# Fitting a Nanobody to the Helices of an Hpt Domain

A histidine that relays phosphoryl groups gives Hpt domains their name. In the target here, an Hpt domain-containing protein from Marivita sp., a histidine lies at the edge of a largely helical site, and the binder is a 122-residue nanobody. Every structure described, and every gain, loss or tie in binding, is a computational estimate rather than a measurement.

Target sequence: MAVAAPEYIDPSSLAELRAVLDAEVLLGLMSKFIQDTETGLDTVEQGTSSDMEMAEILHKIAGSAAALGVVRFRQELIAAENALRNGQNTQANELIEGLRSTWNETKNRLNAAL

Starting nanobody: QVQLQESGGGLVQAGGSLRLSCAASGTTSNILLMGWYRQAPGKERELVASIFAEIIPLYADSVKGRFTISRDNAKNTVYLQMNSLKPEDTAVYYCAVVRWSSPNPSRLYLYWGQGTQVTVSS

Numbering runs sequentially along each chain, without an antibody scheme, and residues belong to the nanobody unless marked as the target's. Each candidate is made from, and compared with, the best design so far, called the incumbent.

## Aliphatic contacts of CDR2 and CDR3

The first candidate has lysine in place of Leu58 and aspartate in place of Leu108. Leu58, in CDR2, rests on target Gly28 and Leu29. Leu108, in CDR3, lies against target Glu16 and Leu17, with a backbone hydrogen bond to the glutamate. This variant is predicted to bind worse. No reliable pose emerges. Charges probably suit these partly nonpolar surroundings poorly, and aspartate may repel target Glu16, but the two effects cannot be separated.

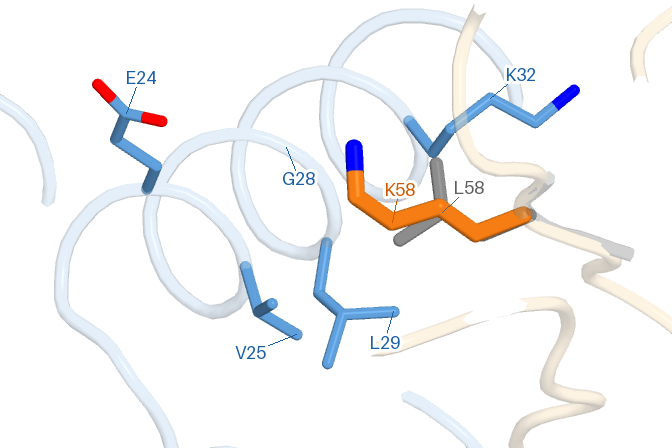
Lysine (orange) in place of Leu58 (gray), overlaid on the earlier pose near target Gly28, Leu29 and Lys32 (blue). The close-ups each come from a single predicted structure, whose polar contacts are dashed; only those that persist from model to model count as bonds in the text.

Next comes histidine in place of Ile56, a CDR2 residue that leans on target Lys32. Its computed affinity falls behind the incumbent's. The pose is uncertain, though a polar ring may fit less well than isoleucine along the lysine's hydrocarbon stem.

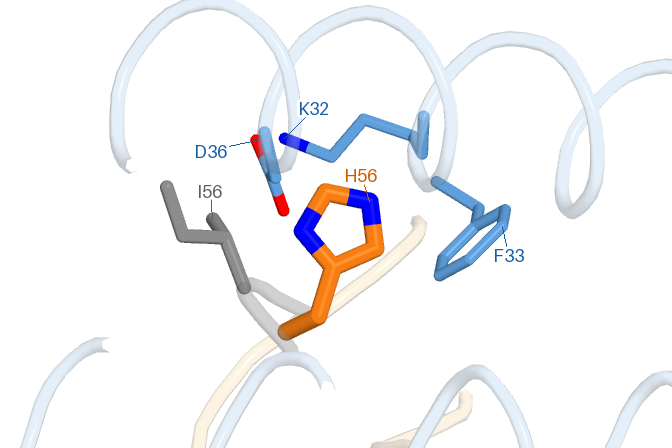
Histidine in place of Ile56, overlaid on the earlier pose beside target Lys32, Phe33 and Asp36.

Tyrosine in place of Leu110 alters a CDR3 contact with target Val20. As modeled, it appears to impair binding. The nanobody cannot be placed with confidence, so crowding by the larger ring is only a possible explanation.

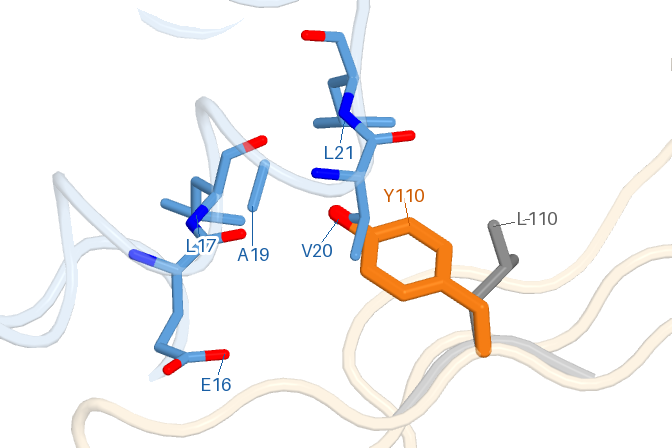
Tyrosine in place of Leu110, overlaid on the earlier pose near target Leu17, Val20 and Leu21.

## In and around the target's leucine patch

Arginine in place of Trp100 changes a CDR3 residue that has no steady contact with the target. The variant is predicted to bind far better and becomes the incumbent. Arg100 only grazes target Ala67, and Leu32 loses its contact there. In CDR2, however, Glu54 now meets target Gly63, and Ile55 meets target Lys32 and Phe33. Removing the bulky indole may let the nanobody settle differently, an indirect benefit.

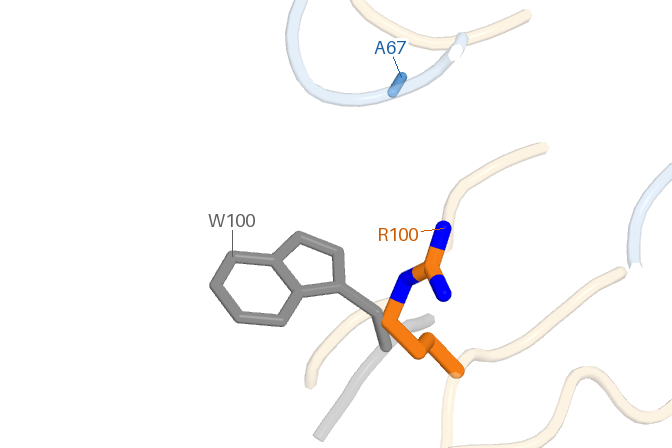
Arginine in place of Trp100, with target Ala67.

The following candidate carries tyrosine in place of Leu33 and threonine in place of Phe52. Leu33, in CDR1, brushes target Leu21 and Leu29, while Phe52, in CDR2, covers a hydrophobic patch of target Leu17, Leu29, Ala67 and Leu68. Predicted affinity comes out far behind. There is no dependable pose. Threonine seems too small and polar to cover the patch, although the tyrosine may share the blame.

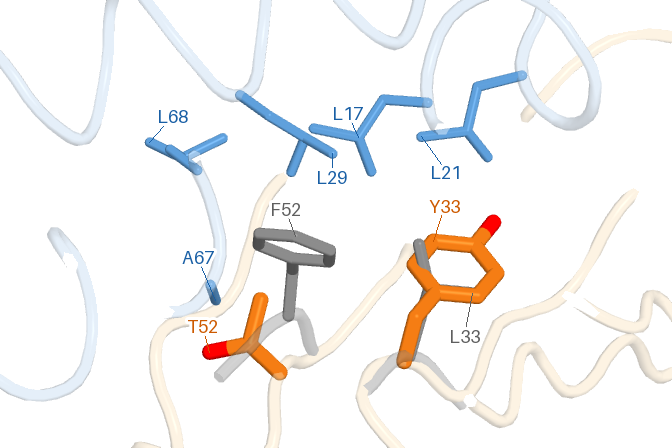
Threonine in place of Phe52 and tyrosine in place of Leu33, overlaid on the earlier pose with target Leu17, Leu21, Leu29, Ala67 and Leu68.

Threonine in place of Ser50 adds a methyl group where CDR2 lightly touches target Leu29. Modeled binding appears essentially unaffected, and the incumbent stays. Thr50 makes the same faint contact, and small gains and losses nearby seem to cancel.

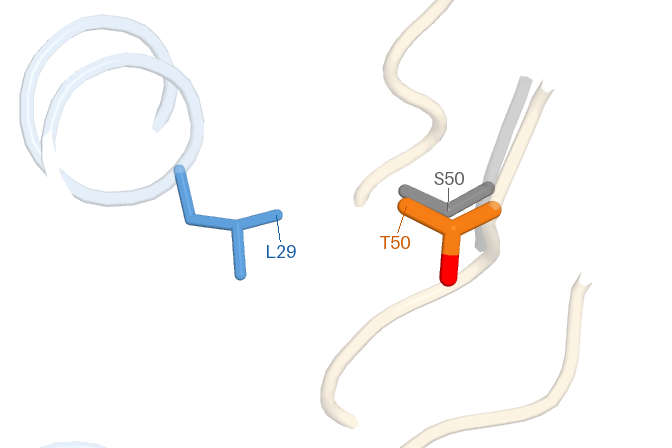
Threonine in place of Ser50, beside target Leu29.

Another candidate has aspartate in place of Ser50, near target Leu29, and leucine in place of Phe52, over the patch. It is predicted to bind worse. Asp50 skims target Val25, while Leu52 keeps target Ala67 and Leu68 but misses Leu17 and Leu29 on that chain. Ile55 also leaves target Lys32 and Phe33. Thinner coverage, a charge beside nonpolar residues, or both could be responsible.

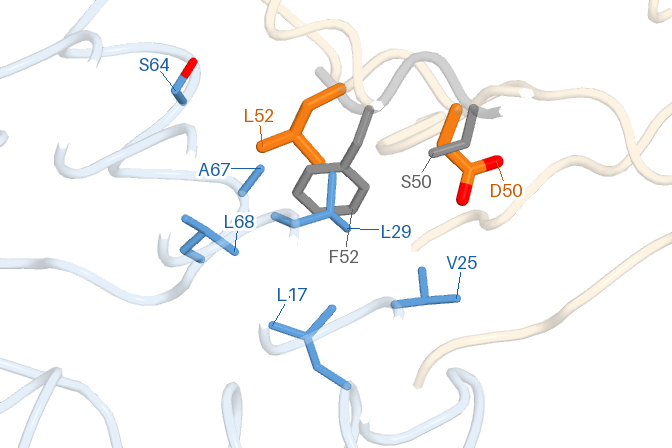
Leucine in place of Phe52 and aspartate in place of Ser50, with target Leu17, Val25, Leu29, Ala67 and Leu68.

Tryptophan in place of Phe52 offers the same patch a larger ring. Its computed affinity trails the incumbent's by a wide margin. Trp52 reaches all four patch residues, but Glu54 loses target Lys60 and Gly63, and Ile55 trades target Lys32 for target Lys60. The extra bulk probably displaces the adjoining loop.

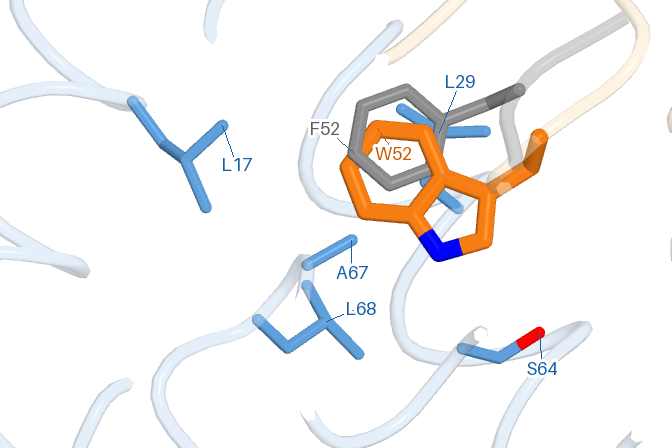
Tryptophan in place of Phe52, among target Leu17, Leu29, Ala67 and Leu68.

## The CDR2 turn and the CDR3 edge

Aspartate in place of Ile56 changes a residue that, in this incumbent, lies against target Asp36 and shares a backbone hydrogen bond with it. In the model it appears to enhance binding, and it is carried forward. Both contacts persist, and Ala53 and Ile55 gain packing against target Ser64, though Glu54 loses target Gly63. The two nearby aspartates should repel, so the local contacts do not explain the gain. A better-seated loop might.

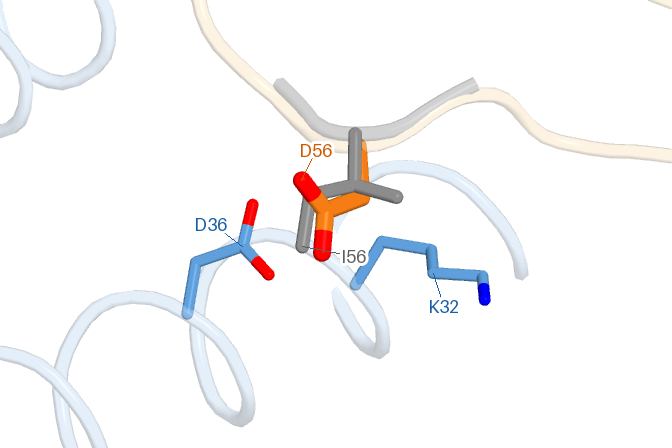
Aspartate in place of Ile56, near target Lys32 and Asp36.

Leucine in place of Pro57 alters a CDR2 residue that scarcely reaches target Lys32. The variant is predicted to bind far worse. Leu57 is just as peripheral, but the loop's contacts shift: despite some new ones, Phe52 loses target Leu17, Ala53 loses target Ser64, and Glu54 loses target Lys60. Proline restricts backbone rotation and probably holds these neighbors in position.

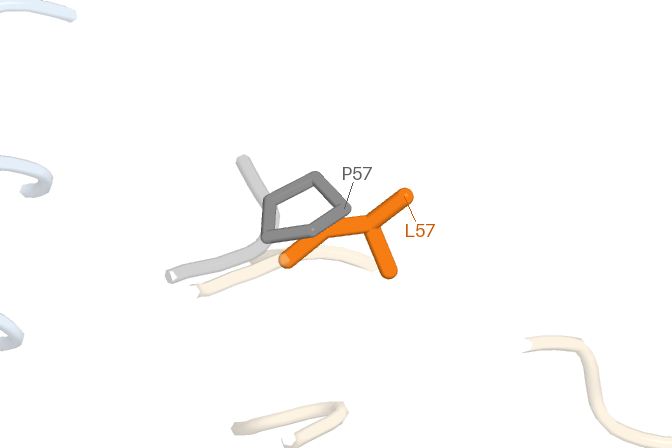
Leucine in place of Pro57, with no target residue close enough to draw.

The next candidate pairs tyrosine in place of Glu54 with glycine in place of Ser106. Glu54 touches target Lys60 and has a backbone hydrogen bond to target Ser64, while Ser106, in CDR3, grazes target Glu16. Predicted affinity comes out ahead, and both mutations join the incumbent. Tyr54 keeps the glutamate's contacts and adds target Gly63, while Gly106 remains marginal. A target glycine leaves room for a ring to lie against the helix, which may help, but neither mutation is isolated here.

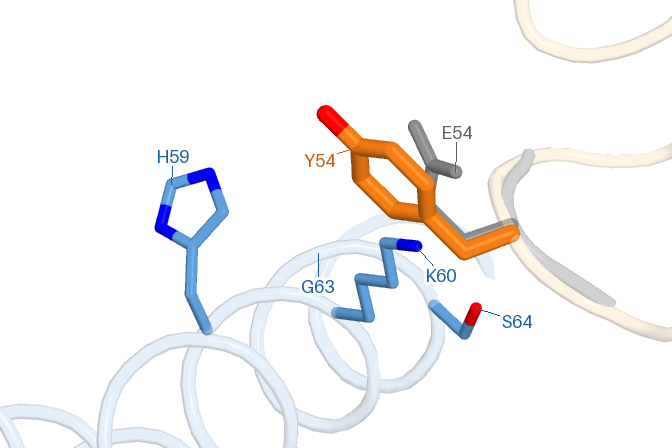
Tyrosine in place of Glu54, beside target His59, Lys60, Gly63 and Ser64.

Leucine in place of Pro57, near target Lys32, now accompanies alanine in place of Leu108, which contacts target Glu16, Leu17 and Val20. The pair appears to impair modeled binding severely. Ala108 loses target Leu17 and the backbone hydrogen bond to target Glu16. In CDR2, Tyr54 loses its bond to target Ser64, and Ile55 leaves target Lys32 and Phe33, again suggesting a disturbed loop.

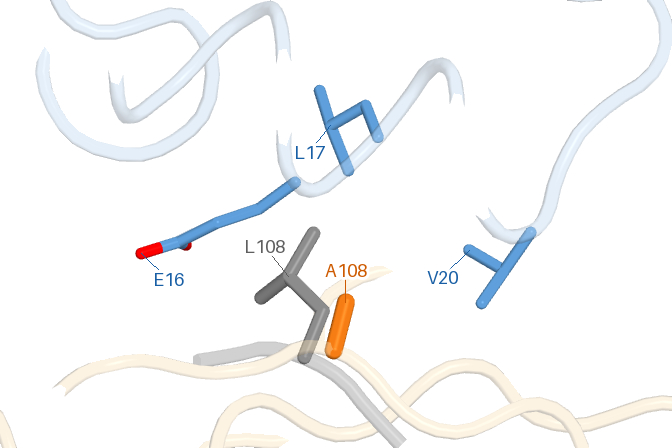
Alanine in place of Leu108 in the double mutant, with target Glu16, Leu17 and Val20.

Alanine in place of Leu108 is then tried alone, facing the same three target residues. This variant is expected to bind about as well as the incumbent, which is retained. Ala108 gives up the same contacts, but target Glu16 gains a salt bridge with Arg100 and a backbone hydrogen bond with Gly106, perhaps in compensation. The preceding loss therefore points mainly to replacing the proline.

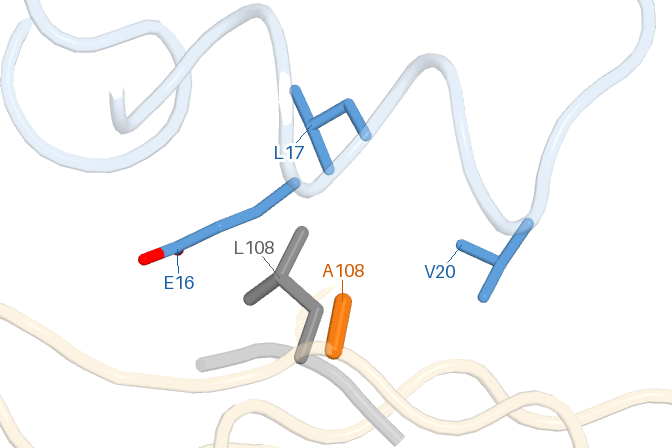
Alanine in place of Leu108 alone, with target Glu16, Leu17 and Val20.

## Side chains around target Leu29 and Lys32

Leucine in place of Phe52, on the hydrophobic patch, is combined with isoleucine in place of Val98, a CDR3 residue touching target Val20. Computed affinity comes out behind. Ile98 adds target Leu21 and Leu58 adds target Val25, but Leu52 falls short of target Leu17, a loss that may outweigh them.

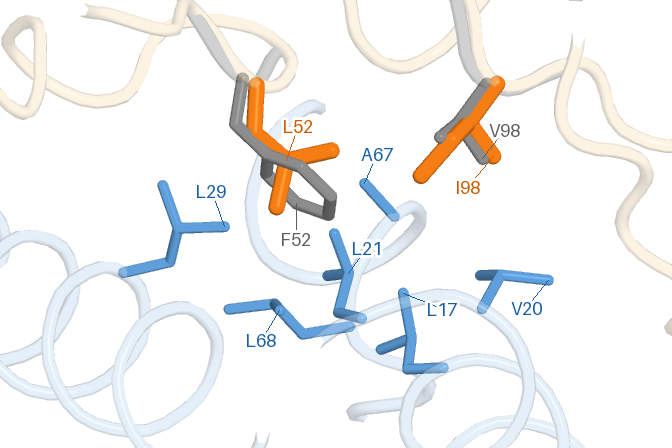
Leucine in place of Phe52 and isoleucine in place of Val98, with target Leu17, Val20, Leu21, Leu29, Ala67 and Leu68.

Modeled by itself on that patch, leucine in place of Phe52 appears to weaken binding. It keeps target Leu29, Ala67 and Leu68 and again misses target Leu17. This mutation is thus enough to cause a predicted loss. Phenylalanine seems to have the reach that leucine lacks without the bulk of tryptophan.

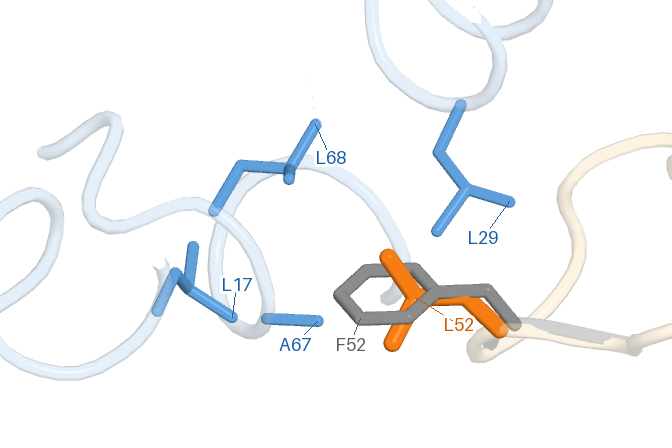
Leucine in place of Phe52, among target Leu17, Leu29, Ala67 and Leu68.

Leucine in place of Ile55 reshapes a CDR2 residue that nestles against target Lys32, Phe33 and Ser64, with a backbone hydrogen bond to the serine. The variant is predicted to bind about equally well and is not adopted. Leu55 keeps the packing and adds target Leu29 but loses the hydrogen bond, apparently an even trade.

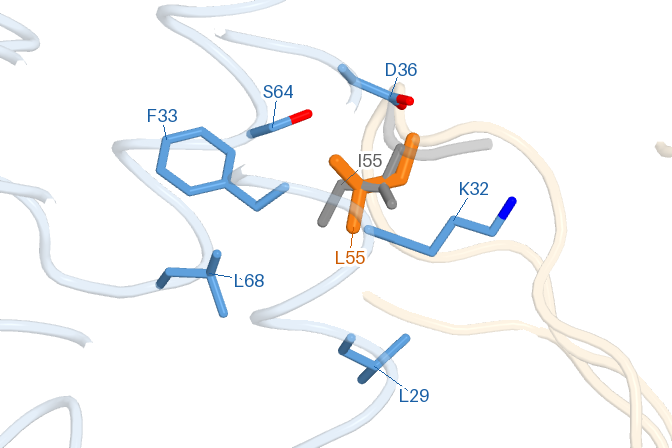
Leucine in place of Ile55, with target Leu29, Lys32, Phe33 and Ser64.

Glutamate in place of Tyr54 comes together with leucine in place of Pro57. The tyrosine engages target Lys60, Gly63 and Ser64, while the proline just brushes target Lys32. Predicted affinity falls far behind the incumbent's. Glu54 finds no steady contact, Leu57 stays peripheral, and Ile55 leaves target Lys32 and Phe33. The result resembles the other proline replacements, so it cannot establish what the tyrosine contributes.

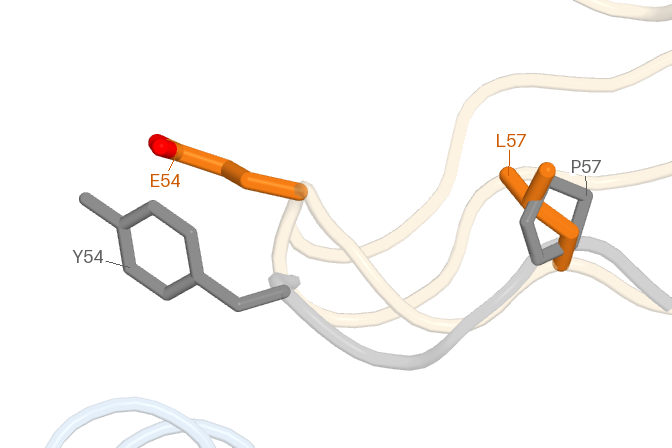
Glutamate in place of Tyr54 and leucine in place of Pro57, with the old binder overlaid on the new pose and no target residue close enough to draw.

## The assembled interface

The best design has tyrosine in place of Glu54, aspartate in place of Ile56, arginine in place of Trp100 and glycine in place of Ser106. It is predicted to bind far better than the starting nanobody, and its interface is modeled with confidence.

Final sequence: QVQLQESGGGLVQAGGSLRLSCAASGTTSNILLMGWYRQAPGKERELVASIFAYIDPLYADSVKGRFTISRDNAKNTVYLQMNSLKPEDTAVYYCAVVRRSSPNPGRLYLYWGQGTQVTVSS

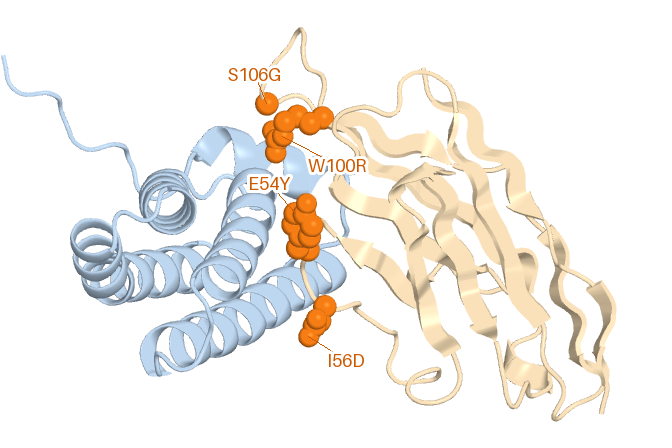
The final complex, with the target pale blue, the nanobody pale orange and the mutated side chains as orange spheres.

The predictions favor an interface carried largely by CDR2. Phenylalanine at position 52 spans target Leu17, Leu29, Ala67 and Leu68, and proline at 57 seems to brace the loop. Between them, position 55 accepts isoleucine or leucine, and 56 prefers aspartate to isoleucine despite the nearby target Asp36. Tyrosine at 54, over target Lys60 and Gly63, is favored together with glycine at 106.

In CDR3, the predictions strongly prefer arginine to tryptophan at 100, although it makes little direct contact. Aliphatic residues at 98, 108 and 110 surround target Val20, with alanine tolerated at 108. The computed results argue against shrinking or enlarging Phe52, exchanging Pro57 for leucine, placing histidine at 56 or tyrosine at 110, and combining lysine at 58 with aspartate at 108.